User: How does a minibinder grip a site that mixes exposed hydrophobic side chains, an open strand edge and many acidic groups? The target is a HicB family protein from Cyanophyceae.

Target sequence: MKYKGYEAVIQFDPEDRIFFGRVVGTQDVIAFDGQTVDELEASFHNVIEDYLADCQRMGKDPDKPCSGRFNLRISPELHRQAVIRAQVDGVSLNTWVETAISTHLHHK

Starting binder: LREEFARIFREARELAERVGFSRVILSFSDDPSVPPELRRRLRELQEELAALRRAYGLSDERLAREMVAAAREIGAARVQVTLPDGQALFAAR

A model of the two together, with the target as the first chain:
Amino acid sequence: MKYKGYEAVIQFDPEDRIFFGRVVGTQDVIAFDGQTVDELEASFHNVIEDYLADCQRMGKDPDKPCSGRFNLRISPELHRQAVIRAQVDGVSLNTWVETAISTHLHHK
Amino acid sequence: LREEFARIFREARELAERVGFSRVILSFSDDPSVPPELRRRLRELQEELAALRRAYGLSDERLAREMVAAAREIGAARVQVTLPDGQALFAAR
Repeated sequence: MKYKGYEAVIQFDPEDRIFFGRVVGTQDVIAFDGQTVDELEASFHNVIEDYLADCQRMGKDPDKPCSGRFNLRISPELHRQAVIRAQVDGVSLNTWVETAISTHLHHK
Repeated sequence: LREEFARIFREARELAERVGFSRVILSFSDDPSVPPELRRRLRELQEELAALRRAYGLSDERLAREMVAAAREIGAARVQVTLPDGQALFAAR
């Protein structure tokens, strides 16, 4: 389910007998529910509009879902090894890291 | 657990209404436009929520489920919380 560049995963909650949705790829937690597909979709649109409006009002930069940009904090040793390997492979550090992520996702 | 979330959100909703906000807002502890006493109480509620998360070992997934369920229980259409670590949580029904 997608709206304004945000994507959500949907699960049925058997305890409350309701559909539960959560936006993925954001640091902020954005969630919603609905008893029908139509209610669920309306709740999704509403929570995204409210999130964007509140960010605007508060001067907060809203999280963008999976923009391809993120900050990475890793050990100095791992950072050094990645830099060396990228140079040996003749690619940028960004490219090397992207390849490593892709390889890990396809093997796990 | 749900009853504790509902109490926190109900109190935060009452506080937000006193200052003219349309939803539960626990993130305004640092907002200078909010009265100092109200900011202090909102921070206390944020701390209570963070304590519940720690006490029950809640993942982001479980926290999100409990927030939406609590909003449903108190009849709120929407809730918004910012935890002390800066993570914002939004829920709508």

Reply: It has to cover the nonpolar surface without leaving charges or backbone groups buried and unpaired. Nothing here is measured in a lab: every structure and outcome is a computed prediction. Each step mutates the binder and is compared with the parent sequence, the best design so far.

User: Loop residue Arg93 grazes target Asp33 and Ser43. Is histidine in place of Arg93 predicted to give a better binder?

Reply: No, it is predicted to be comparable, so the parent stays. Histidine grazes the same residues, suggesting that this position contributes little.

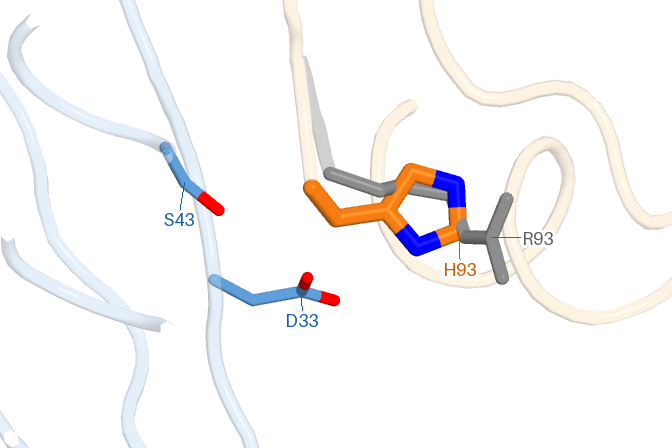
Histidine in place of Arg93 near target Asp33 and Ser43, with the old side chain gray, the new one orange and target residues blue. In every panel, a dashed line is a polar contact in that particular model; the discussion ignores those that don't recur across predictions.

User: Val68, in helix 4, rests against target Phe20, Ala31, Phe32 and Asp33. Would leucine in place of Val68 weaken binding?

Reply: No, it is predicted to bind better and becomes the parent sequence. Leucine meets the same residues and probably fills the space more fully. Binder Glu61 also gains contact with target Phe20, while binder Phe90 leaves target Ile30.

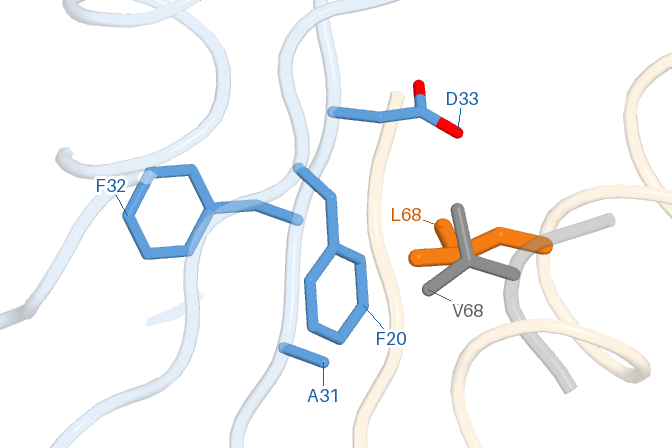
Leucine in place of Val68, with target Phe20, Ala31, Phe32 and Asp33.

User: Arg78, in strand 1, forms a salt bridge with target Asp50, and Gln87, in strand 2, hydrogen-bonds to the backbone of target Gln27. With alanine in place of Arg78 and lysine in place of Gln87, is binding stronger or weaker?

Reply: Neither; predicted binding is equivalent, and the parent stays. Both interactions disappear, as does binder Asp60's salt bridge to target Arg22, so these polar contacts seem dispensable.

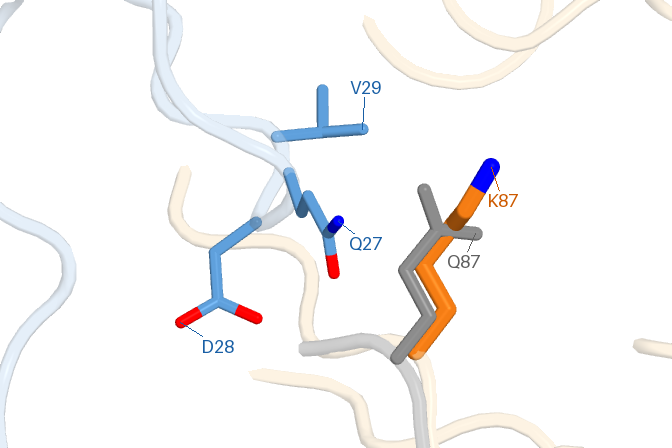
Lysine in place of Gln87, with target Gln27, Asp28 and Val29.

User: Leu68 covers the patch around target Phe20. Is histidine in place of Leu68 favorable?

Reply: No, it is predicted to be strongly unfavorable, and leucine stays. No reliable bound arrangement emerges; a polar ring plausibly suits this largely nonpolar patch poorly.

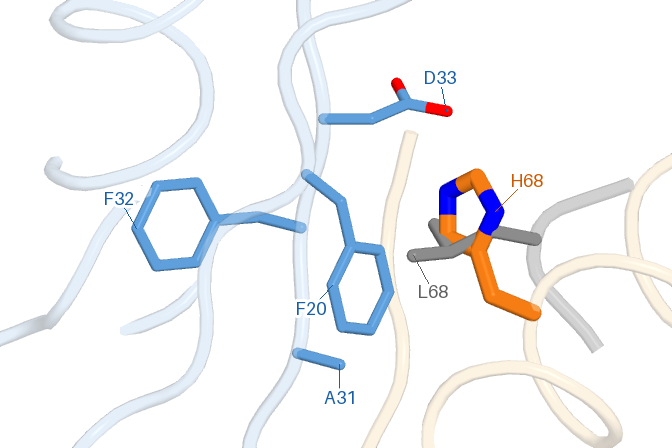
Histidine in place of Leu68, with target Phe20, Ala31, Phe32 and Asp33.

User: Phe90, in strand 2, lies against target Asp50, Tyr51 and Asp54. Is valine in place of Phe90 predicted to be better?

Reply: No, it is predicted to be comparable and is not kept. Valine touches target Val47 instead but retains the backbone hydrogen bonds to target Val29 and Ala31, which may matter more than the ring.

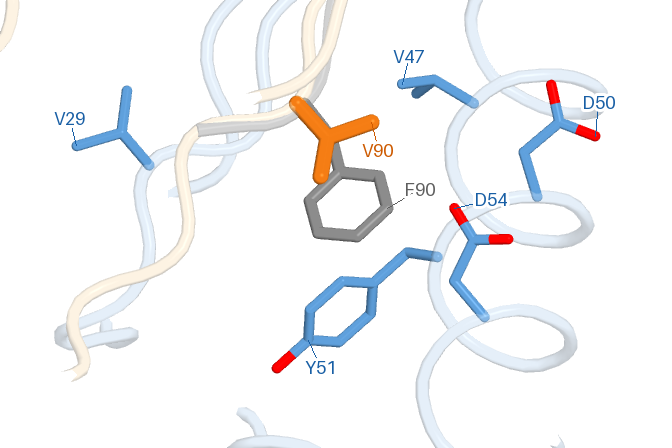
Valine in place of Phe90, with target Val47, Asp50, Tyr51 and Asp54.

User: At that same spot, would tyrosine in place of Phe90 bind less well?

Reply: No, about as well in the prediction, so phenylalanine stays. Tyrosine preserves the strand pairing and adds a hydrogen bond to target Asp54, perhaps merely replacing one with water.

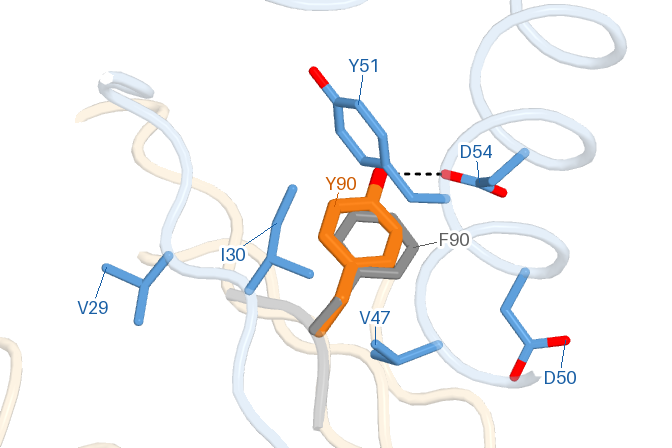
Tyrosine in place of Phe90, with target Val29, Tyr51 and Asp54.

User: Back at the target's Phe20 patch, does tyrosine in place of Leu68 make a stronger or a weaker binder?

Reply: A far weaker one is predicted, and the parent stands. There is no dependable complex to inspect, but the ring may be too bulky for the space leucine fills.

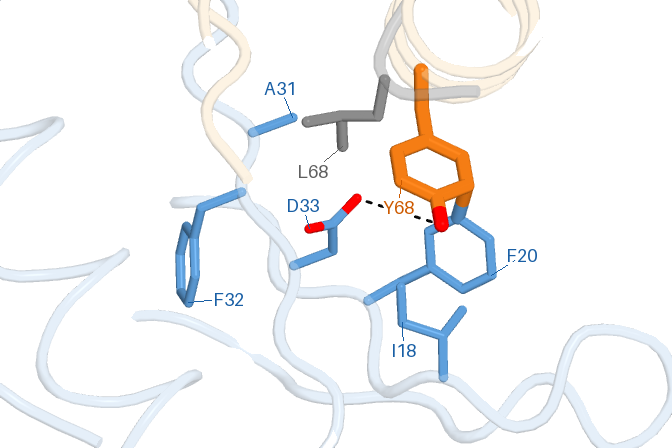
Tyrosine in place of Leu68, with target Ile18, Phe20, Ala31 and Asp33.

User: Ala88, in strand 2, contacts target Asp28 and pairs with the backbone of target Val29, while Leu68 adjoins target Asp33. Is glutamate in place of Leu68, together with tyrosine in place of Ala88, favorable?

Reply: No, predicted binding is far worse, and both are dropped. Tyrosine reaches target Tyr51, Met58 and Lys60, while glutamate puts negative charge beside target Asp33, which loses its backbone hydrogen bond to binder Ala92. Repulsion is a likely cause, though neither mutation is tested alone.

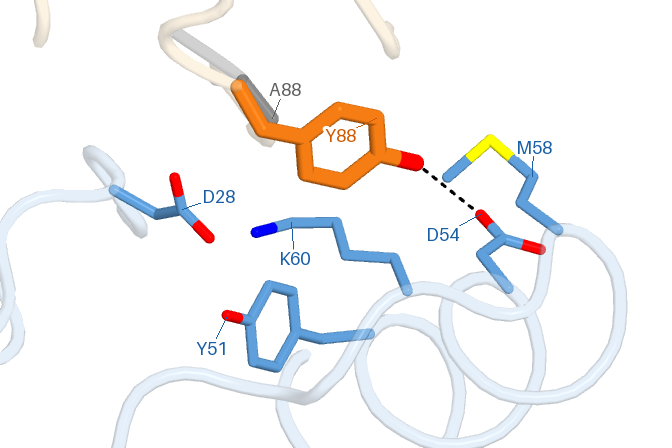
Tyrosine in place of Ala88, with target Asp28, Tyr51, Met58 and Lys60.

User: Phe90 leans on the target helix carrying Tyr51. Is methionine in place of Phe90 predicted to improve binding?

Reply: No, the prediction is comparable, leaving the parent unchanged. Methionine keeps the contacts and adds target Val47. With its backbone paired, this position seems to accept varied shapes.

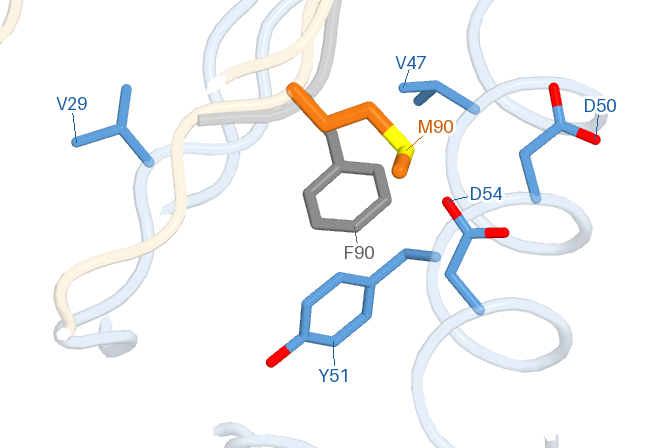
Methionine in place of Phe90, with target Val47, Asp50, Tyr51 and Asp54.

User: Ala64, in helix 4, sits against target Phe20. Would arginine in place of Ala64 bind less well?

Reply: Yes, far less well by prediction, so alanine stays. The binder cannot be placed with confidence; a long, charged side chain probably does not fit where a methyl group meets the ring.

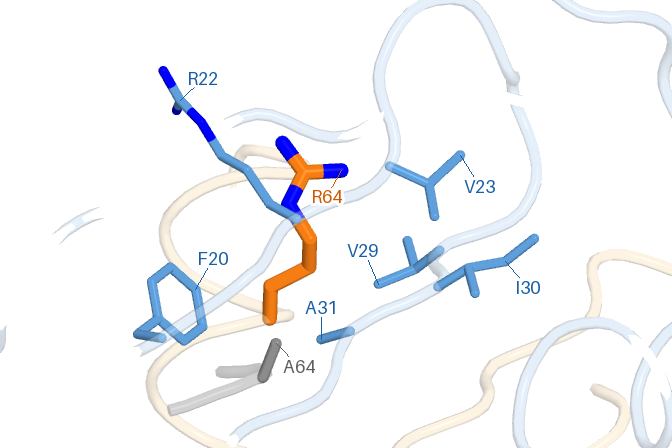
Arginine in place of Ala64, with target Phe20, Arg22, Val29 and Ala31.

User: Glu61, on the same helix, also touches target Phe20. Is the binder stronger or weaker with arginine in place of Glu61?

Reply: Weaker, as modelled, and it is set aside. Arginine still touches target Phe20 and hydrogen-bonds to target Gln11, but binder Arg65 loses its bond to that glutamine, and binder Ala92 its backbone bond to target Asp33. The neighboring arginines may compete.

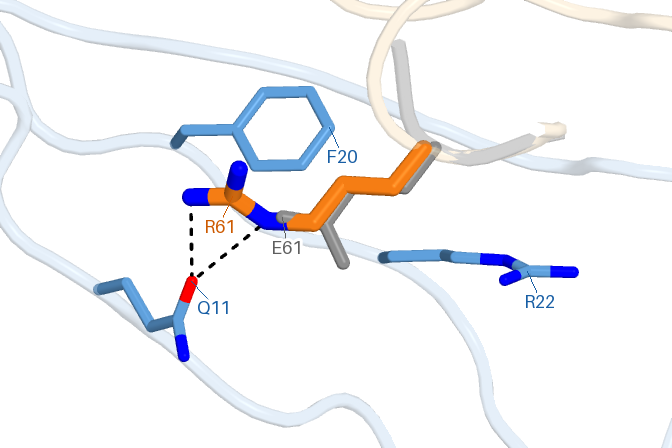
Arginine in place of Glu61, with target Gln11, Phe20 and Arg22.

User: Gly86, in strand 2, makes no lasting target contact. Is tryptophan in place of Gly86 favorable?

Reply: No, it is predicted to be highly unfavorable and is discarded. No trustworthy complex emerges, and contacts do not explain the loss. Glycine may allow a backbone shape that the binder's fold needs.

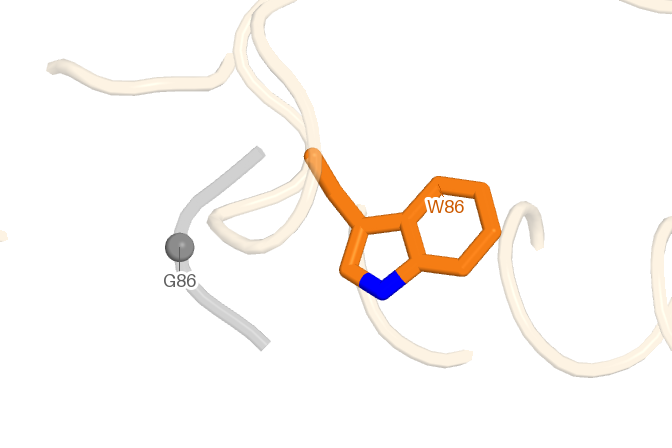
Tryptophan in place of Gly86, overlaid on the parent's pose, with no target residue close enough to draw.

User: Loop residue Asp31 brushes target Arg57. Is glutamate in place of Asp31 predicted to bind better?

Reply: No, it is predicted to be similar, so aspartate remains. The longer side chain forms a salt bridge with target Arg57, perhaps too exposed to water to add much.

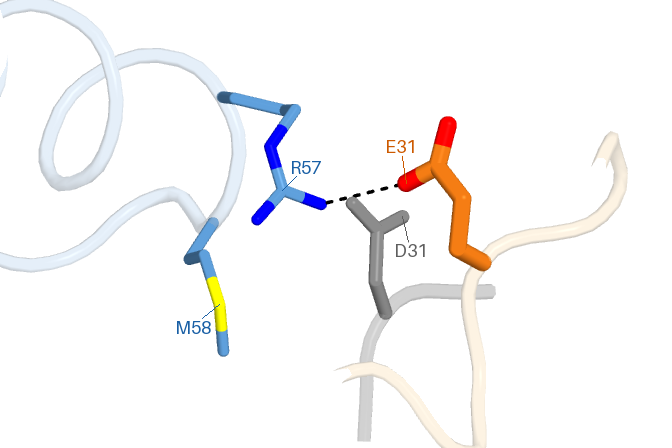
Glutamate in place of Asp31, with target Arg57 and Met58.

User: Ala88 lies against target Asp28. Would arginine in place of Ala88 weaken binding?

Reply: No, it is expected to bind better and becomes the parent sequence. Arginine keeps the strand pairing and forms salt bridges with target Asp28 and Asp54, which probably outweigh repulsion from target Lys60. Binder Arg78 also gains a hydrogen bond to target Asn46.

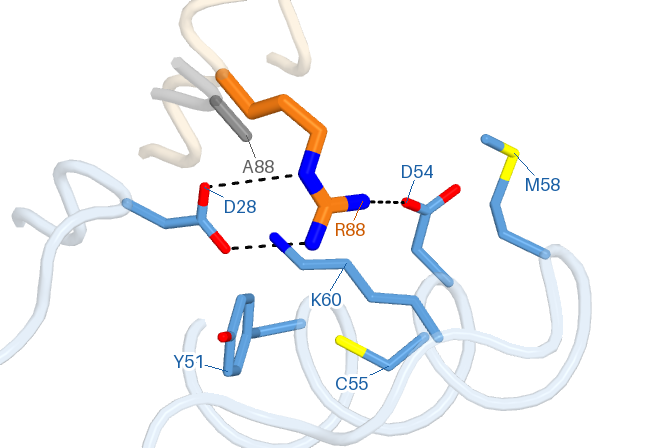
Arginine in place of Ala88, with target Asp28, Asp54 and Lys60.

User: Arg72, in helix 4, forms salt bridges with target Asp16 and Asp33 and touches target Ile18. Ala92, in strand 2, touches target Val47. With lysine in place of Arg72 and leucine in place of Ala92, is binding stronger or weaker?

Reply: Much weaker in the prediction, so neither is kept. Lysine loses those contacts and only skims target Gln35. Leucine stays backbone-paired and meets target Ser43, Asn46 and Val47, while binder Arg78 leaves that asparagine. Lost salt bridges, crowding or both could be responsible.

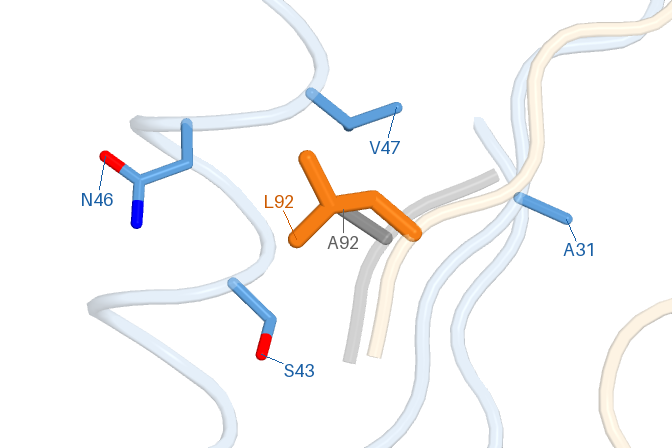
Leucine in place of Ala92, with target Ala31, Ser43, Asn46 and Val47.

User: Loop residue Arg23 forms a salt bridge with target Asp50, and Phe28, in helix 2, grazes target Arg57. Is glycine in place of Arg23, with leucine in place of Phe28, favorable?

Reply: Yes, it is predicted to be favorable, and both enter the parent sequence. Glycine gives up the salt bridge, and leucine still only grazes target Arg57, which now rests against binder Phe21 and pairs with binder Asp31. Binder Arg78 and Gln80 lose hydrogen bonds to target Asn46 and Asp54, respectively. The loops may settle more comfortably, but neither mutation can be credited alone.

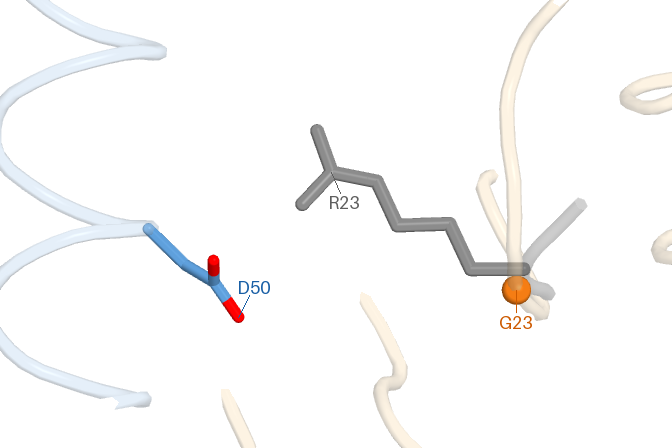
Glycine in place of Arg23, with target Asp50.

User: Gln87 now just brushes target Val29. Is lysine in place of Gln87, on its own, predicted to be better?

Reply: No, it is predicted to be comparable, and glutamine stays. Lysine makes the same faint contact, and binder Asp60 again loses its salt bridge to target Arg22, apparently at little cost.

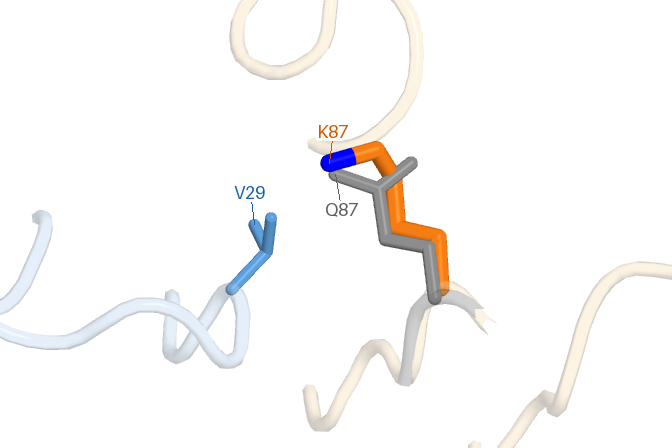
Lysine in place of Gln87, with target Val29.

User: Which design ranks best overall, and what does this target want?

Reply: The best carries Gly23, Leu28, Leu68 and Arg88. It is predicted to bind far better than the start, with a confidently modelled interface.

Best sequence: LREEFARIFREARELAERVGFSGVILSLSDDPSVPPELRRRLRELQEELAALRRAYGLSDERLAREMLAAAREIGAARVQVTLPDGQRLFAAR

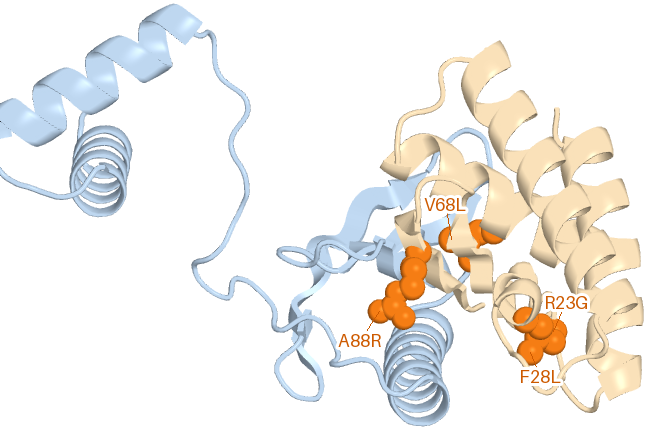
The whole final complex, with the target pale blue, the binder pale orange and side chains that differ from the start as orange spheres.

The predictions favor a binder strand whose residues 88, 90 and 92 pair with the backbone of target Val29, Ala31 and Asp33, alongside a helix covering target Phe20. On that helix they favor a small alanine at 64 and an aliphatic leucine at 68. Binder position 90 accepts several largely hydrophobic side chains.

They also favor arginine where it can span target acids: at binder position 88, and possibly at 72, which is only changed together with Ala92. Other salt bridges, such as those from binder positions 60 and 78, seem to matter little. The predictions argue against polar rings or, probably, negative charge at 68, arginine at 61 or 64, and a bulky replacement for the binder's Gly86.